Mutating a minibinder against a bacterial TPM domain-containing protein

The target was a bacterial TPM domain-containing protein, or possibly one domain of it: MKLFLFFFSLGLLPFPLQAGENPRVRNLRDLPAFRVLVEHLTPDARQAGISEEAIESQVRANFRKFLPHISLEEREGPSIYIRIVLHKRKAEDLYYGMIGLSIDRPVMVLSSKGDFPTLSQVWERTAVFSGRDPLLGVFEILARLLNQLIEDLKAANPPPR

The starting design was an 87-residue minibinder: MDDDAKERLRESFARLMALAGAVANLSDEIDEARAAELRRRLEELERAVEREAREPGLSPELRRGIEFLLEQLEIYLEQVDPPRRRR

This is the structural model for those sequences.
């Protein structure tokens, strides 16, 4: 009895933290390549001058600059997913919506009846937009979300010492 | 004055987004003439935005928008100069 309690108490002691990582960062380990997927834009987003090509170019340009070792040419496997949903209230000349950035990756689900692969969202950031000039504002938000992703990718994959 | 500057900023950013779309359509087989043309148009836009950045009396909102646009222009100019490497 006392011996089991002693072992359980030792099991509750704090473990050394790995290199400052949290689950959001840890889930980004060892991702050398991605597909880039842009969700089909709403008509109001297109009318505001937003295009899938411009979104994709911004993602590729930022990765080429800050994470040049990561390939964005894959057709299968982990993905960078961009969602921009924008609607215009014509009576008020006001746009509103959201910008989402996420990472999906193949993972292994542990199961007593046999482990199996699935696709899991392992990183996500979403921001809302409301305003009269969505083109600049939406891309400013996307740049901030991309910076957060790039920083987390760098933290998850530090260079060798 | 502020409305006119806001409209010019909007137009400049719309122009950048159109050019960004053209950069996204660059392929390994796009000739140097297309890359050079995109570079020229991006550089023209950069100079125009830099002139706006030097105007006196910019509101903080406009200054932030201009700074963001210049940051984006730098990133896209790196895409088209120097030439891409093949793998």
């Amino acid at each position: 009895m006392k011996l089991f309690l002693f072992f359980f108490s030792l099991g509750l002691l704090p473990f050394p933290l790995q290199a400052g990582e949290n689950p959001r960062v840890r889930n980004l380990r060892d991702l050398p390549a991605f597909r880039v997927l842009v969700e089909h834009l709403t008509p109001d987003a297109r009318q505001a001058g937003i295009s899938e090509e411009a979104i994709e170019s911004q993602v590729r340009a930022n990765f080429r600059k800050f994470l040049p070792h990561i390939s964005l040419e894959e057709r299968e496997g982990p993905s960078i997913y961009i969602r921009i949903v924008l609607h215009k209230r014509k009576a008020e000349d006001l746009y509103y919506g959201m910008i989402g950035l996420s990472i999906d990756r193949p993972v292994m689900v542990l199961s007593s009846k046999g482990d199996f692969p699935t696709l899991s969202q392992v990183w996500e950031r979403t921001a809302v937009f409301s305003g009269r000039d969505p083109l600049l504002g939406v891309f400013e938000i996307l740049a901030r979300l991309l910076n957060q992703l790039i920083e987390d990718l760098k933290a998850a994959n530090p260079p060798p010492r | 004055m502020d409305d006119d500057a806001k409209e010019r900023l909007r137009e400049s950013f719309a122009r950048l987004m159109a050019l960004a779309g053209a950069v996204a359509n660059l392929s390994d087989e796009i000739d140097e003439a297309r890359a050079a043309e995109l570079r020229r148009r991006l550089e023209e836009l950069e100079r125009a935005v830099e002139r706006e950045a030097r105007e006196p009396g910019l509101s903080p909102e406009l200054r932030r928008g201009i700074e963001f646009l210049l940051e984006q222009l730098e990133i896209y100019l790196e895409q088209v100069d120097p030439p891409r490497r093949r793998r």

All structures and effects on binding below are a model's predictions, presumably reasonable but never measured.

With M17T and A24H in place, predicted binding fell sharply. Both sites lay in the binder's first helix, where Met17 had rested against target Ala54 and Phe139, and Ala24 against target Ser57. The mutant could not be placed reliably on the target, so the cost of shortening one side chain could not be separated from that of enlarging the other.

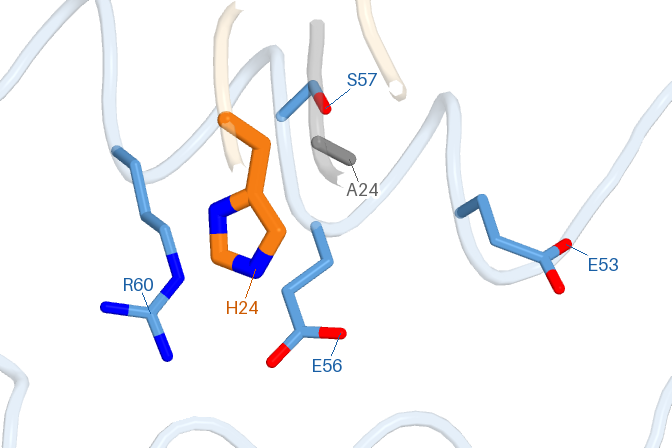
A24H is shown with target Glu53, Glu56, Ser57 and Arg60, with the old side chain gray, the new one orange and target residues blue. These views use one predicted model apiece and draw its polar contacts as dashes; the text counts only contacts that most of the models share.

With A20E, the binder appeared in the model to hold the target far less tightly. The backbone of Ala20, in the first helix, had hydrogen-bonded to target Ser57. No dependable complex emerged, but such a close approach probably left little room for a long, charged glutamate.

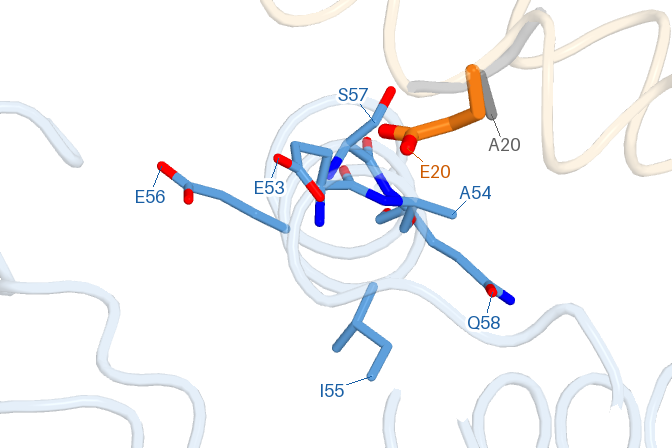
A20E is laid onto the earlier design's pose beside target Glu53, Ala54, Ser57 and Gln58.

By the model's reckoning, the Y76F mutant was about as good a binder as the working design, which remained the starting sequence. In the third helix, Tyr76 had touched target Ser57 and Ala61 and hydrogen-bonded to the backbone of target Gln58. Phenylalanine lost that bond but lay against all three residues, suggesting that the hydroxyl was dispensable.

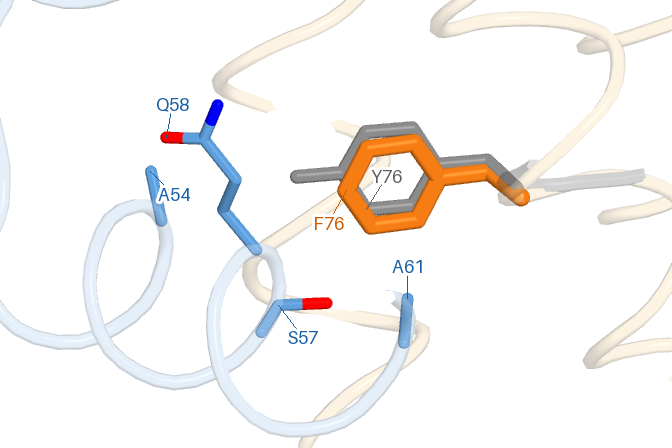
Y76F is shown with target Ala54, Ser57, Gln58 and Ala61.

The next mutant combined L9Y, A14V and M17K; binding dropped steeply, according to the model. Along the first helix, Leu9 had met target Leu136, Ala14 had grazed target Leu135, and Met17 had covered target Ala54 and Phe139. A lysine charge beside this nonpolar patch may have been costly, though three mutations and an uncertain pose left the cause open.

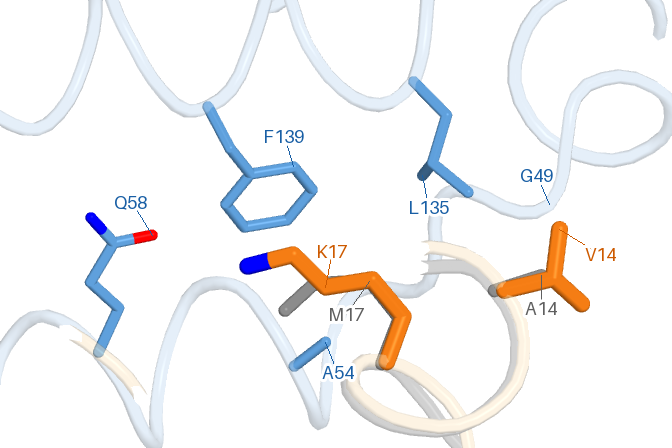
M17K and A14V are laid onto the earlier design's pose near target Ala54, Leu135 and Phe139.

For the mutant with L16F and A24F, the predicted strength of binding shrank. Binder position 16 made no lasting target contact before or after. Phe24 reached target Glu56 and Arg60 as well as Ser57, and binder Tyr76 gained a hydrogen bond to the backbone of that serine. These added contacts did not explain the decline: touching more of a target need not help.

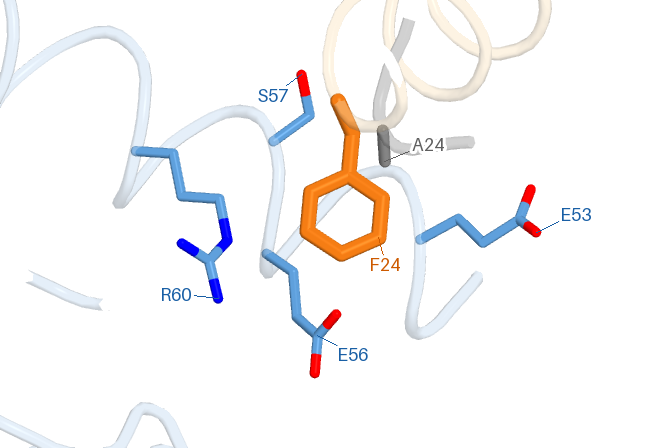
A24F is shown with target Glu53, Glu56, Ser57 and Arg60.

With M17F and I75V in place, computed binding fell a long way, and the binder's position became uncertain. A rigid ring may have fitted poorly where Met17 had met target Ala54 and Phe139. Alternatively, valine may have been too short to preserve the third-helix contact between Ile75 and target Ala61.

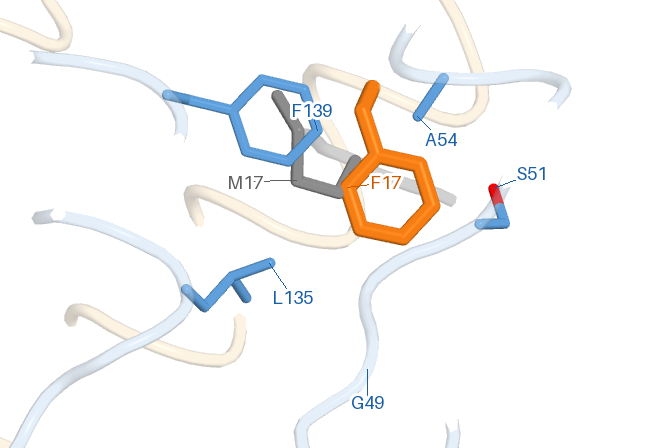
M17F is shown with target Gly49, Ala54, Leu135 and Phe139.

With F13Y, M17K and E78F, the binder was predicted to grip the target much less tightly, and no convincing complex formed. Phe13, in the first helix, had nestled against target Leu135, Leu136 and Phe139, while Glu78, in the third, had formed a salt bridge with target Lys65. The mutations removed that charge pair and brought a hydroxyl and a charge toward the nonpolar patch. Any of these could have hurt.

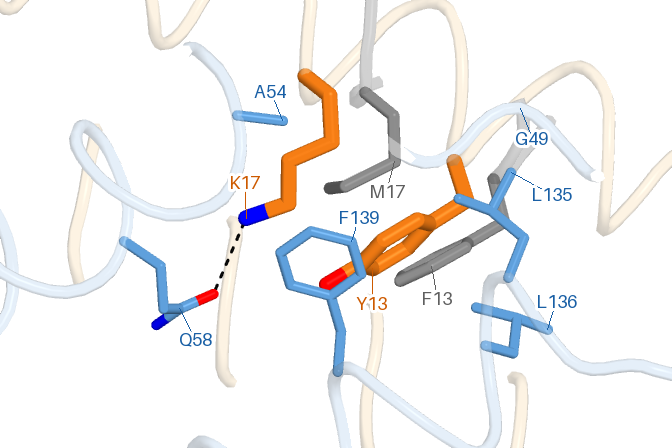
F13Y and M17K are shown with target Ala54, Leu135, Leu136 and Phe139.

The model judged the mutant with F13W, A24Y and F68S a far weaker binder than the working design and could not settle its placement. Phe68, in the third helix, had spanned target Leu136, Phe139, Glu140 and Ala143, a surface that serine could hardly cover. The larger side chains at binder positions 13 and 24 may also have crowded the interface.

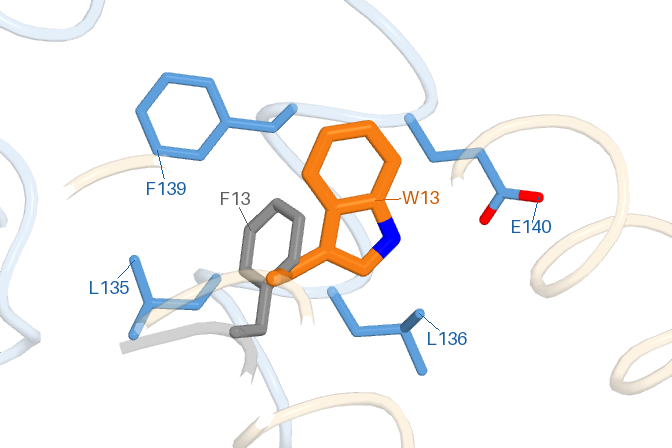
F13W is shown with target Leu135, Leu136, Phe139 and Glu140.

L9M and F13Y were tried together; modelled binding dropped heavily, with no trustworthy pose. Both original side chains had leaned on target Leu136. Tyrosine's hydroxyl may have lacked a partner on this greasy surface, which would also fit the earlier mutant containing F13Y, but that mutation was never tested alone.

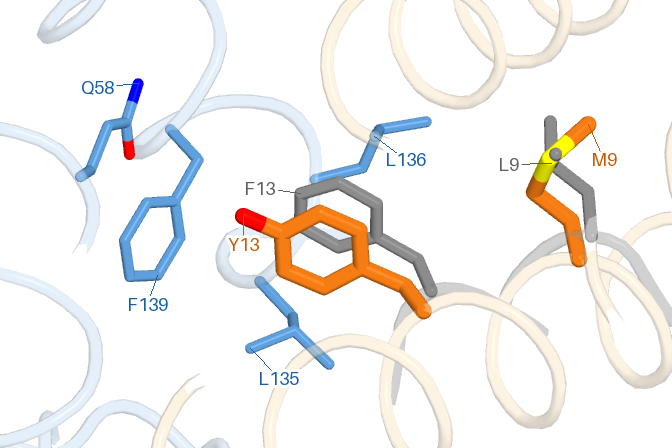
F13Y and L9M are shown with target Gln58, Leu135, Leu136 and Phe139.

For the mutant with F13M, L16F and Y76F, the expected strength of binding grew, and all three mutations entered the working design. Met13 kept the contacts with target Leu135, Leu136 and Phe139. Phe16 reached target Phe139, whereas leucine had found no steady partner, and binder Met17 picked up target Ile50. Phe76 again lay along target Ser57, Gln58 and Ala61. Since Y76F alone had been neutral, the gain plausibly came from the first helix. Perhaps flexible Met13 let Phe16 make a contact it had missed alongside Phe13.

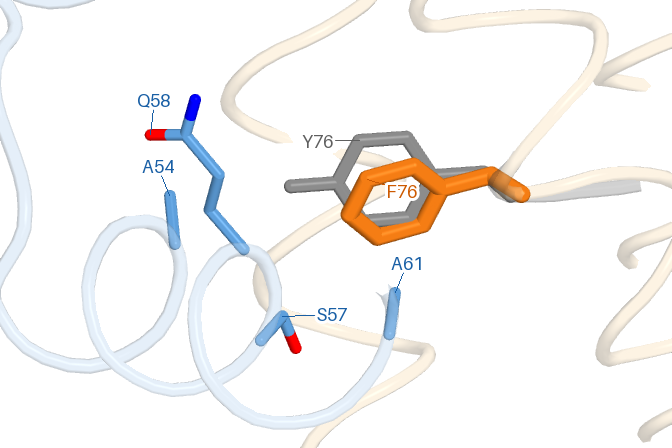
Y76F is shown beside target Ala54, Ser57, Gln58 and Ala61.

With R10Y and A24L in place, predicted binding fell far below that of the new working design, and the pose became unreliable. Tyrosine could not reproduce the salt bridge from first-helix Arg10 to target Asp133. Leucine also added bulk where Ala24 had fitted against target Glu53 and Ser57, so lost attraction and crowding were both plausible causes.

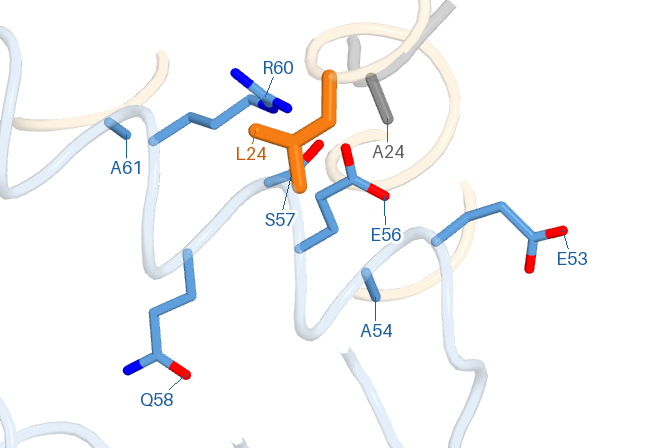
A24L is laid onto the earlier design's pose near target Glu53, Glu56, Ser57 and Arg60.

With S27D, the binder appeared in the model to bind about as tightly, and the mutation was not kept. This loop position had no consistent target contact as serine or aspartate. Binder Leu75's predecessor at that site, Ile75, gained a contact with target Lys65, without evident benefit.

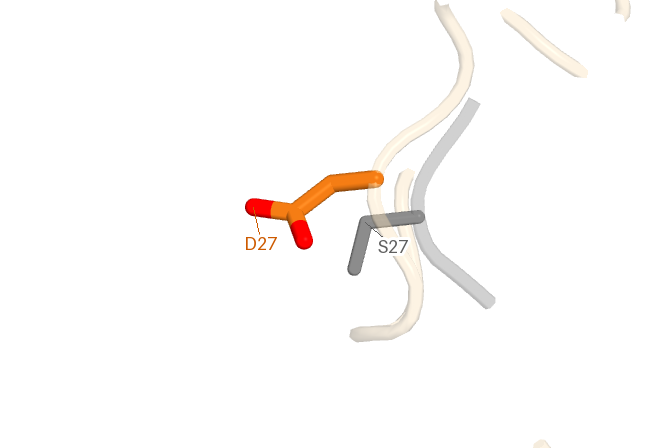
S27D is shown with no target residue near enough to draw.

By the model's reckoning, the I75L mutant was a stronger binder than the working design, and it was carried forward. Ile75 had touched target Ala61, while Leu75 reached target Asn62 and Lys65 as well. The two side chains are the same size, but leucine branches farther from the backbone, which probably let it lie more fully along the target helix.

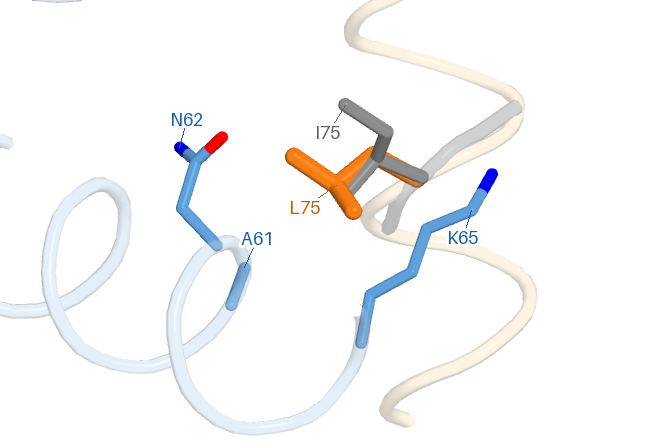
I75L is shown with target Ala61, Asn62 and Lys65.

Next came N25R, R51A and F76N; binding dropped sharply in the prediction. Binder position 25 still only brushed target Glu53, and position 51, in the second helix, had no stable target contact either way. Asn76 traded the ring's contacts with target Ser57, Gln58 and Ala61 for a hydrogen bond to Ser57. That lost coverage was the likeliest cause, although binder Ala24 gained a contact with the same serine.

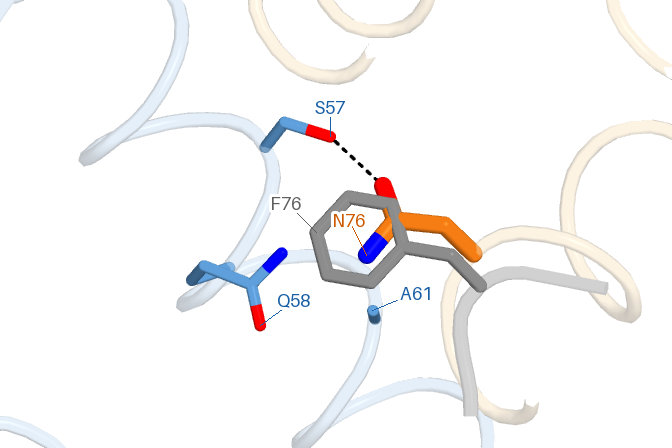
F76N is shown with target Ser57, Gln58 and Ala61.

For the mutant with D28H and F76L, the computed strength of binding shrank. Binder loop position 28 engaged the target in neither form, and Leu76 only skimmed target Ser57 and Ala61. Binder Leu75 lost target Ala61, while binder Gln79 gave up its snug fit against target Arg64 and gained backbone-mediated hydrogen bonds to target Ala61 and Arg64. Leucine seemed unable to fill the ring's place.

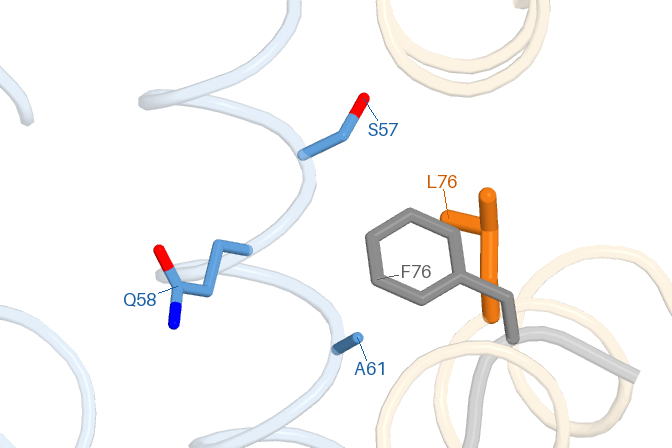
F76L is shown with target Ser57, Gln58 and Ala61.

With M17S and G21A in place, predicted binding rose, and both mutations were kept. Ser17 gave up methionine's contacts with target Ile50, Ala54 and Phe139, but retained target Leu135 and hydrogen-bonded to the backbone of Gly49 in a target loop. One helical turn along, Ala21 settled against target Glu53 and Ala54, which glycine had scarcely reached. Alanine also favors helices more than glycine does. The two mutations may have complemented each other, but neither was tested alone.

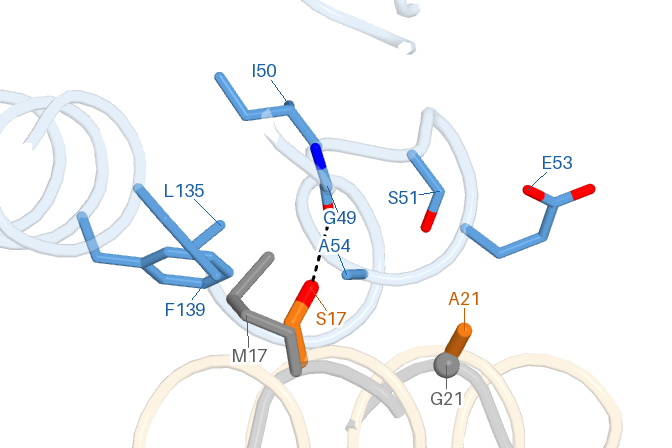
M17S and G21A are shown with target Gly49, Glu53, Ala54, Leu135 and Phe139.

The best design overall, predicted to bind far better than the start, carried F13M, L16F, M17S, G21A, I75L and Y76F: MDDDAKERLRESMARFSALAAAVANLSDEIDEARAAELRRRLEELERAVEREAREPGLSPELRRGIEFLLEQLELFLEQVDPPRRRR

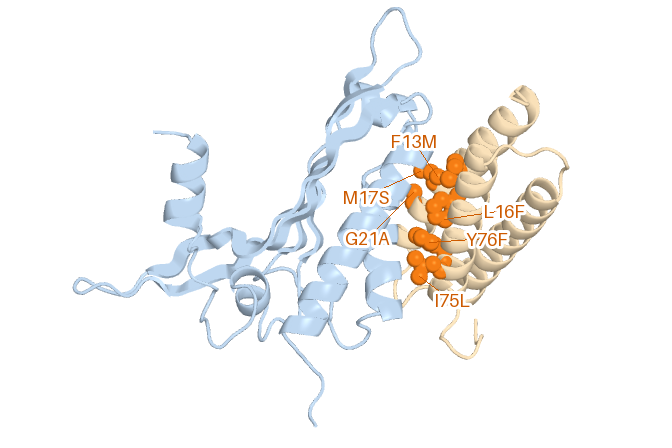
The final complex is shown with the target pale blue, the binder pale orange and the side chains that differ from the start as orange spheres.

Taken together, the predictions favored nonpolar cover for the target patch of Leu135, Leu136 and Phe139, supplied by binder Met13, Phe16 and Phe68. Along the target helix from Ser57 to Lys65, they favored leucine at binder position 75 and an aromatic ring at 76, with Gln79 alongside. Near target Gly49 through Ser57, small binder residues fared best: a hydrogen-bonding serine at 17, together with alanines at 20, 21 and 24. Salt bridges from binder Arg10 to target Asp133 and from binder Glu78 to target Lys65 completed the interface.

The predictions disfavored glutamate at binder position 20. They also went against mutants with bulk at 24, tyrosine or tryptophan at 13, lysine, phenylalanine or threonine at 17, no ring at 68 or 76, or a missing salt bridge, though those warnings rest on mutations made in combination.